# Recognizing a charged helix and its flanking loops on Pal

The site on Pal, a peptidoglycan-associated lipoprotein from Verrucomicrobiota, mixes acidic and basic side chains with a few nonpolar patches, spread over a helix and neighboring loops. A binder has to cover those patches while accommodating the charges among them. The candidate here is a helical minibinder of 94 residues.

Target sequence: MIGGETPTTMKANADGTFGAASGSIEGRPKDREKFKAFTVYFDFDRSVIKSSEASKVDSVAGQFKNENPACDLLIEGHCDERGTAEYNRALGERRALAIREYLIRAGVNGEKIHTVSFGKDQPVALGHDEASWAKNRRGEFILVLPK

Starting binder: SEELERIVEEGVEIAKKVLEELGIEVSDEEIEEALEEVLEILEMNPEIKPSPLVIAEFLLRLLIREKYDEGIISYEERIKAADEVDKIIEEARQ

Folding the sequences together gives this model.
């Protein structure tokens, strides 16, 4: 069960964020660069982590397990522009959760892993072609630092 | 709730009509299985308000993907079907 048993951002809190643990990362500094090279890319309308991308998640798991224990990990799910905002919000969440589940199987403490979906609202490429769409179908890793 | 049941029924009917227009055959059992997944997705995403169009879109995309995964439609047919769903949903929201 992805939402009921872990301190993740599964259901909307009063502030509409990171599940039961959303307050634990609010206001904490975030490092978006440490794991940027390990961004996971997805095929159209898929949330399955391709085998060609799996080693990136393994690398993040290994590095995060050696990180300062006061750090947490935030996974952002993102989509290309096709489909409604509603569908893409859900797809982004499934992408972030797929990465979280992989990290848990790789030995990361699930209580330290948080997810958020931005759906199609935070594109990194603005074109209307496969080259741009492929860049937007992604899961990003953010290291959450202690206050 | 009775309102959610009505929304779901309307959404399923929309999805069935669109699937017929796309020439994609699905059984009632396949629709029920996809609907269970749609409802789980919505439960996990409470900021998404259910509506007949939301239900229909989620069903359509899951069922089209499943038919592609089963080898019943090609990749090109999957993309064309998804593009048509985009058009139909956008027009219905006008």
């Amino acid at each position: 069960m992805i939402g009921g048993e872990t301190p993740t951002t599964m259901k909307a809190n009063a502030d509409g964020t990171f599940g039961a643990a959303s307050g634990s990362i609010e206001g904490r500094p975030k490092d978006r660069e440490k794991f940027k090279a390990f961004t996971v890319y997805f095929d159209f309308d898929r949330s399955v982590i391709k085998s060609s991308e799996a080693s990136k998640v393994d690398s993040v798991a290994g590095q995060f397990k050696n990180e300062n224990p006061a750090c947490d990990l935030l996974i952002e799910g993102h989509c290309d522009e096709r489909g409604t905002a509603e569908y893409n919000r859900a797809l982004g969440e499934r992408r972030a959760l797929a990465i979280r589940e992989y990290l848990i199987r790789a030995g990361v403490n699930g209580e330290k892993i948080h997810t958020v979906s931005f759906g199609k609202d935070q594109p990194v490429a603005l074109g209307h072609d496969e080259a741009s769409w492929a860049k937007n179908r992604r899961g990003e890793f953010i290291l959450v630092l202690p206050k | 709730s009775e309102e959610l049941e009505r929304i779901v029924e309307e959404g399923v009917e929309i999805a069935k009509k669109v699937l017929e227009e796309l020439g994609i055959e699905v059984s009632d059992e396949e629709i029920e299985e996809a609907l269970e997944e749609v409802l789980e997705i919505l439960e996990m995403n409470p900021e998404i308000k259910p509506s007949p169009l939301v239900i229909a879109e989620f069903l359509l995309r899951l069922l089209i993907r499943e038919k592609y995964d089963e080898g019943i439609i090609s990749y090109e047919e999957r993309i064309k079907a998804a593009d048509e769903v985009d058009k139909i949903i956008e027009e219905a929201r006008q």

All structures here are models, and every effect on binding is a prediction drawn from them. Each variant is built on the current lead, the best design so far, and compared with it. Mutations are always in the binder.

## The binder's loop and third helix

E43->D with I48->R: probably a much worse binder. Neither residue at position 43, in the second helix, keeps hold of the target. I48, in the following loop, rests against the target's E86 and A90, whereas arginine makes no lasting contact and the binder docks differently. A long, charged side chain may fit this patch poorly, although the two mutations are not tested separately.

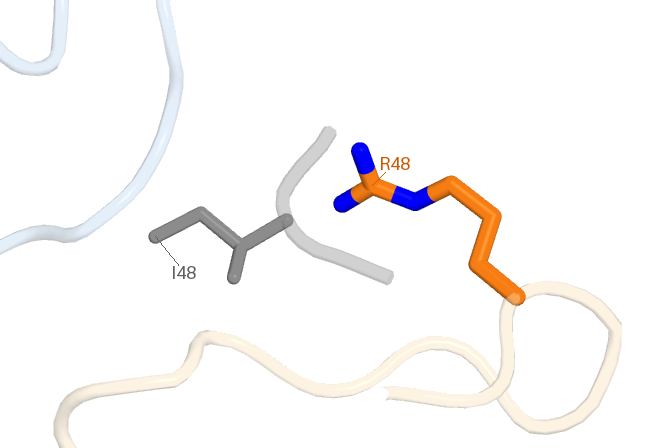
I48->R, with the old binder laid onto the new pose, the old side chain in gray and the new in orange; target residues, blue in these close-ups, are too distant to appear. In every panel, a dashed line is a polar contact in that particular model; the text follows the consensus of the predictions, so the two can differ.

The interaction made by the E57->P variant is predicted to lose much of its strength against the current lead. E57, in the third helix, hydrogen-bonds to the target's T84, including its backbone, and lies against T84 and Y87. Proline retains none of this, and the binding pose changes. It lacks a polar side chain and tends to disrupt helices, either of which could account for the loss.

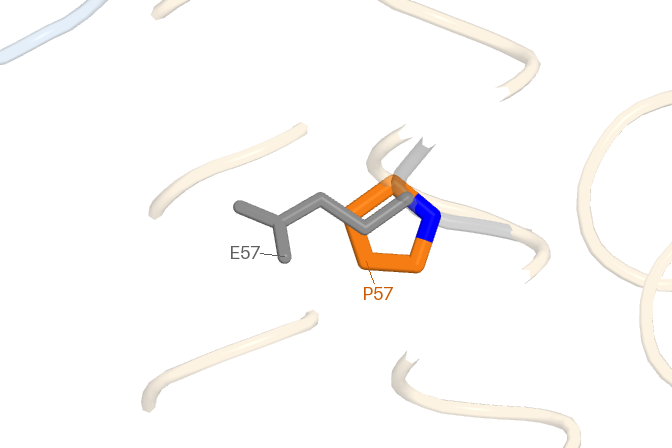
E57->P, with the old binder laid onto the new pose and no target residue near enough to draw.

The likely effect of E43->R with F58->M is that binding gets far weaker. F58, in the third helix, covers the target's E86, Y87 and A90, while E43 has no stable partner. The variant cannot be placed reliably, so its contacts are unknown. Flexible methionine may be a poor substitute for a broad ring, but the charge reversal at 43 could also contribute.

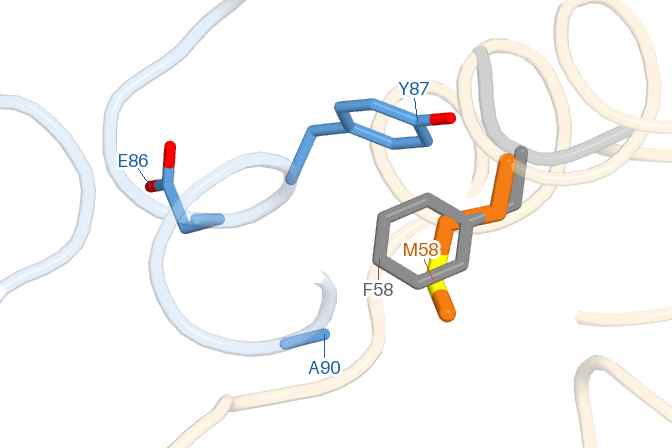
F58->M beside the target's E86, Y87 and A90.

Set against the current lead, the I48->T variant is expected to bind far more weakly. With isoleucine no longer lying over the target's E86 and A90, the model finds no convincing arrangement. Threonine keeps the branched shape but is smaller and more polar, which suggests that this spot depends on nonpolar bulk.

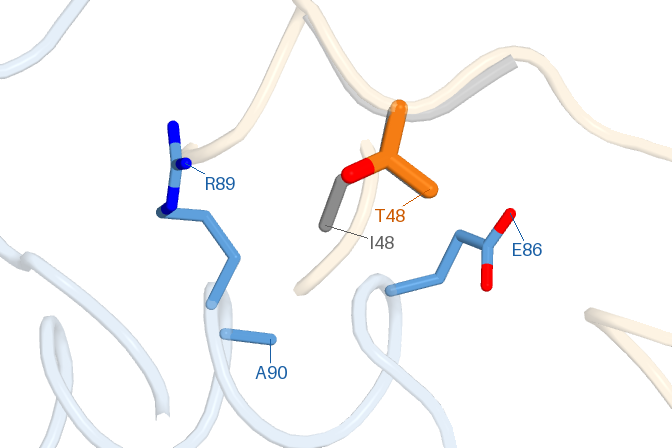
I48->T, laid onto the earlier design's pose, beside the target's E86, R89 and A90.

D69->S: probably a much poorer binder. D69, in the third helix, forms a salt bridge with the target's R46, which short, neutral serine does not engage. The binder shifts, I48 leaves the target's A90, and the binder's R65 and R78 move away from R46. The aspartate plausibly both anchors this end and offsets a cluster of positive charges.

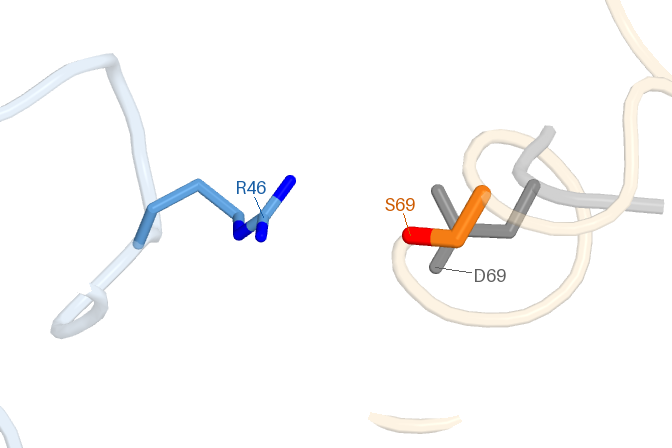
D69->S beside the target's R46.

## From the binder's loop to its fourth helix

The modeled interaction of the N45->T variant gains strength over the current lead. Both asparagine and threonine at this loop position sit against the target's A90 and E93, so the contacts do not explain the gain. Threonine's methyl group may suit the small nonpolar surface of A90, or its branching may steady the loop. T45 is carried forward.

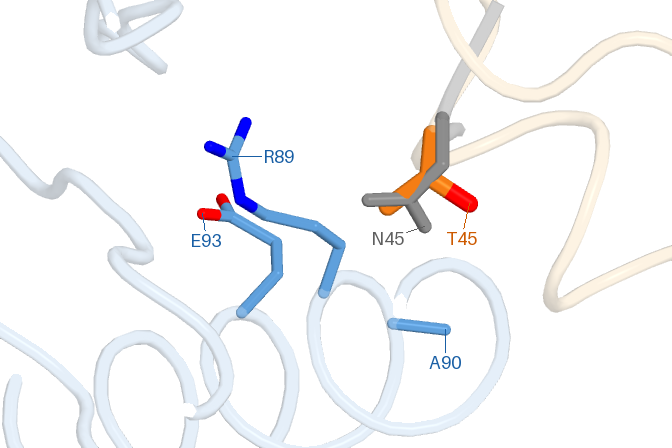
N45->T beside the target's R89, A90 and E93.

The likely effect of R78->Y is that binding gets neither stronger nor weaker. In the current lead, R78 of the fourth helix hydrogen-bonds to the backbone of the target's F44 and pairs with its D45, but sits near the like charge of its R46. Tyrosine instead leans on F44 and hydrogen-bonds to D45. New salt bridges also link the binder's E37 and R65 to the target's R94 and D45, respectively. Gains and losses appear to cancel, and R78 stays.

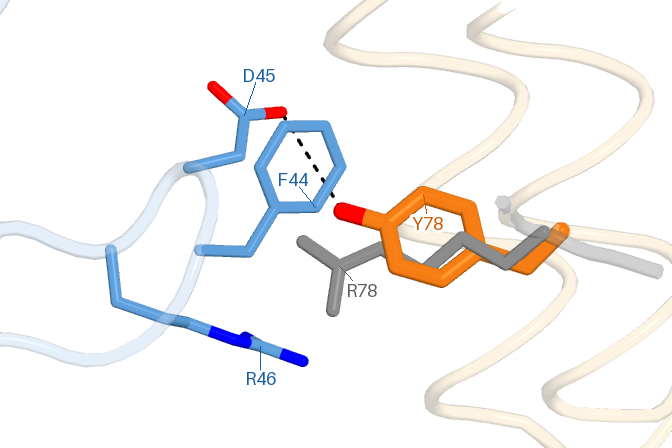
R78->Y beside the target's F44, D45 and R46.

The variant combining I48->L and D69->Y, compared with the current lead, is predicted to bind far more weakly. It replaces both the isoleucine on the target's E86 and A90 and the partner of the target's R46, and no dependable pose emerges. Losing the charge at 69 could be enough, so whether leucine alone is tolerated remains open.

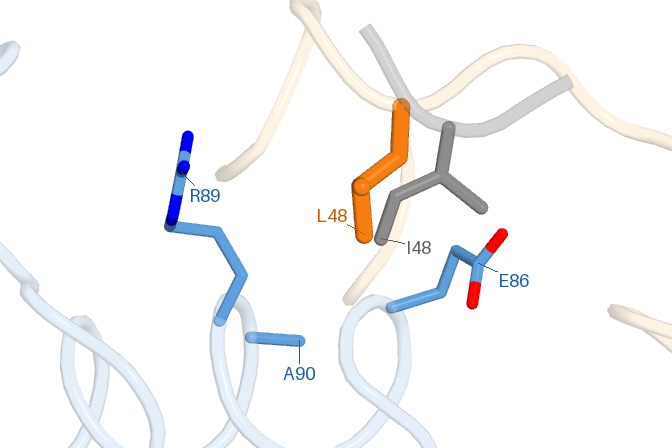
I48->L beside the target's E86, R89 and A90.

R78->K: probably a neutral change. Lysine gives up the hydrogen bond to the target's F44 backbone and the salt bridge to D45. It lies along F44 instead and remains near R46. Together with tyrosine, this suggests that different large side chains can serve here. The current lead is unchanged.

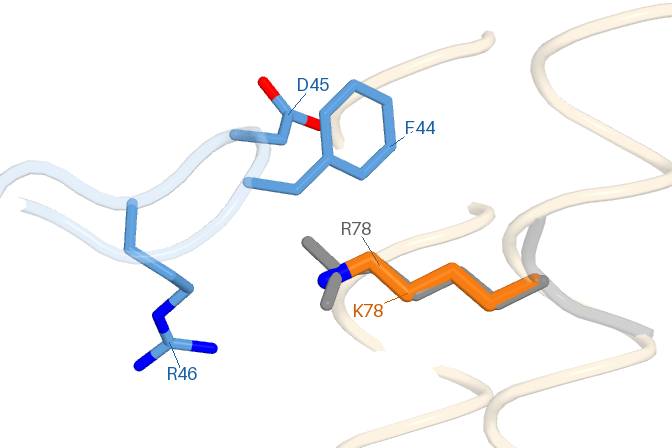
R78->K beside the target's F44, D45 and R46.

The interaction made by the D86->R variant is expected to keep the strength of the current lead. The binder's D86, in the fourth helix, hydrogen-bonds to the backbone of the target's G83, while arginine simply rests against that glycine. The binder's M44 also reaches the target's L97, and its R61 pairs with the target's D45. Charge at 86 seems unimportant, unless those additions mask a loss. The mutation is not kept.

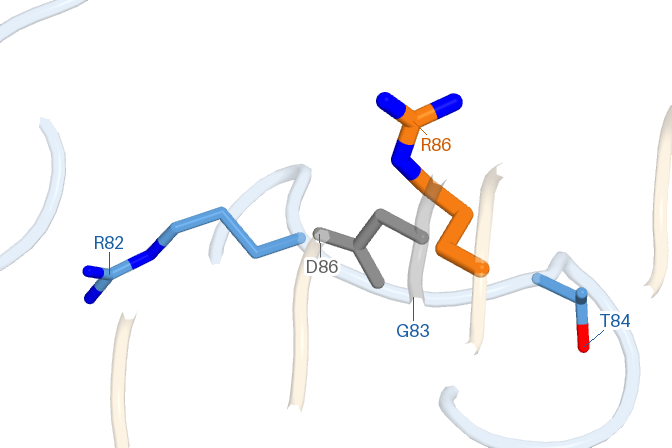
D86->R beside the target's R82, G83 and T84.

## Around the target's T84, E86 and R46

The likely effect of E57->D with D86->T is that binding gets stronger. The shorter D57 still touches and hydrogen-bonds to the target's T84, but loses the backbone bond and the contact with Y87, and lies near the like charge of the target's E86. The binder's T86 trades a hydrogen bond for close packing against the target's G83. Elsewhere, the binder's I89 meets T84 as its A82 leaves the target's F44.

This mixed exchange offers no obvious explanation, though a snugger fit around the target's loop is possible. Neither mutation can be credited alone, and both enter the current lead.

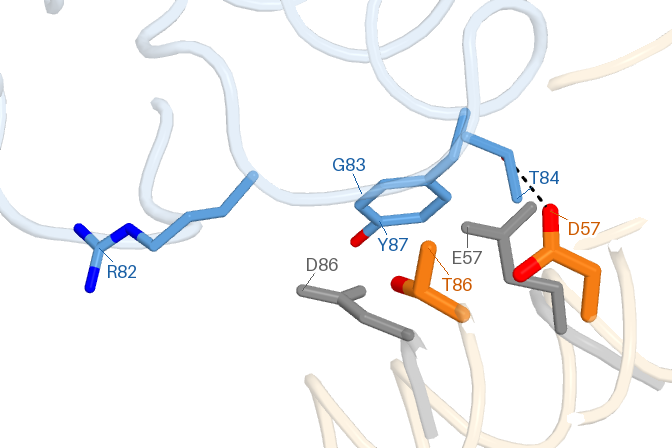
E57->D and D86->T beside the target's R82, G83, T84 and Y87.

So, M44->L with R93->E versus the current lead: the two are predicted to bind about equally. Position 44, in the second helix, moves its contact from the target's R94 to L97, a natural partner for leucine. Position 93, in the fourth helix, swaps a salt bridge with the target's E86 for a like-charge approach, while the binder's D57 no longer crowds E86. The bridge may be worth little, or the other changes may compensate. Neither mutation is retained.

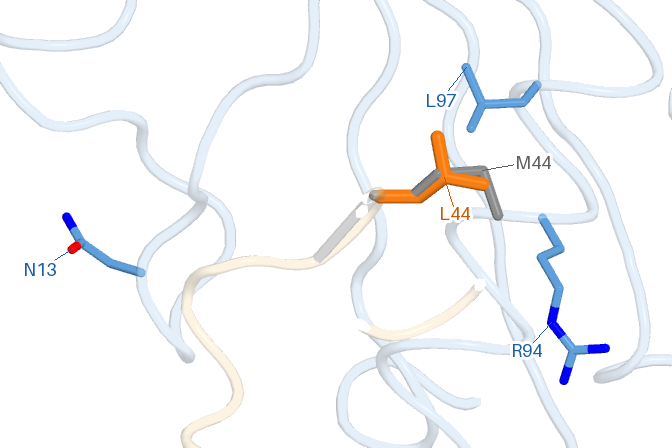
M44->L beside the target's N13, R94 and L97.

E47->S with F58->M: probably a worse binder. Loop position 47 only grazes the target's R89 with either side chain. Methionine at 58 keeps the target's Y87 but loses E86 and A90, and the binder's T45 also leaves A90. A new hydrogen bond from the binder's R65 to the target's D45 backbone does not make up the difference. Both variants containing M58 fare poorly, which points to the lost ring, although neither isolates it.

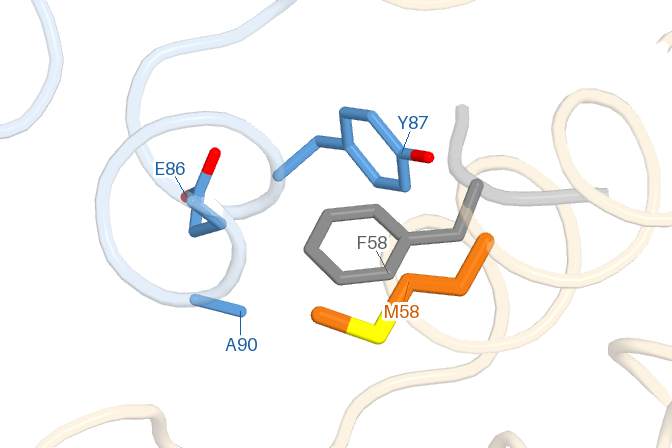
F58->M beside the target's E86, Y87 and A90.

The variant with L62->V and R93->K holds the strength of the current lead, by prediction. L62, in the third helix, merely brushes the target's Y87 and R94, so valine has little to lose by falling short. K93 preserves the salt bridge to the target's E86, while the binder's E90 comes near that same acid. The current lead stays.

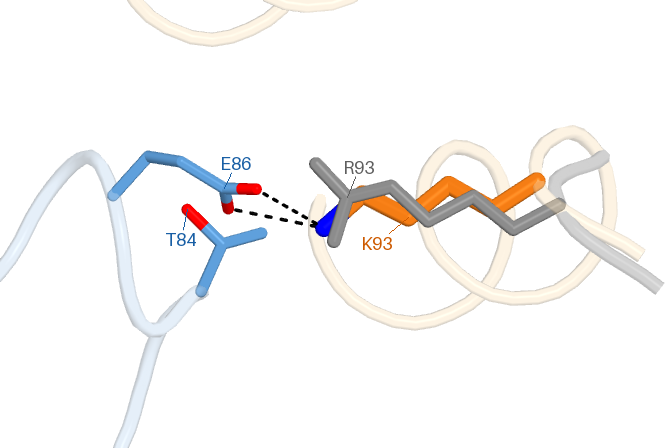
R93->K beside the target's T84 and E86.

The likely effect of D69->V is that binding gets weaker. Valine cannot form the salt bridge to the target's R46 and makes no stable contact. The binder's R65 also stops resting on R46, and its R78 moves away. As with serine, the missing negative charge is the simplest explanation, and D69 stays.

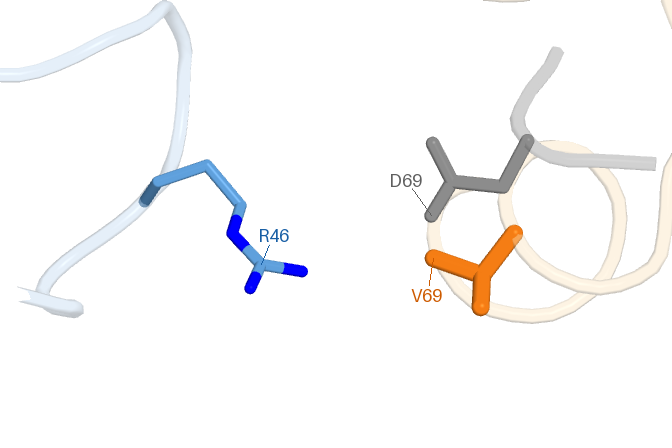
D69->V beside the target's R46.

## The interface as a whole

The best design carries N45->T, E57->D and D86->T. It is predicted to bind far better than the starting binder, and its interface is modeled with confidence.

Final binder: SEELERIVEEGVEIAKKVLEELGIEVSDEEIEEALEEVLEILEMTPEIKPSPLVIADFLLRLLIREKYDEGIISYEERIKAADEVTKIIEEARQ

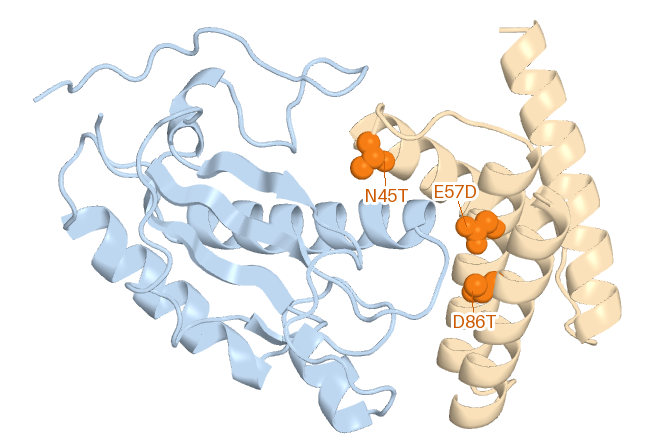
The final complex, with the target in pale blue, the binder in pale orange and the side chains that differ from the start as orange spheres.

The predictions favor a nonpolar cover over the target's E86, Y87 and A90, supplied by the binder's I48 and F58, with threonine at 45 alongside. They also favor an acid at 69 facing the target's R46. Around the target's G83 and T84, the preferred combination is a hydrogen-bonding aspartate at 57 and threonine at 86.

There appears to be more freedom at binder position 78, where arginine, lysine and tyrosine all meet the target's F44, and at 44, 62 and 93, though these are tested only in paired mutations. The models argue against polar or charged residues at 48, proline at 57, neutral residues at 69 and, less certainly, giving up the aromatic ring at 58.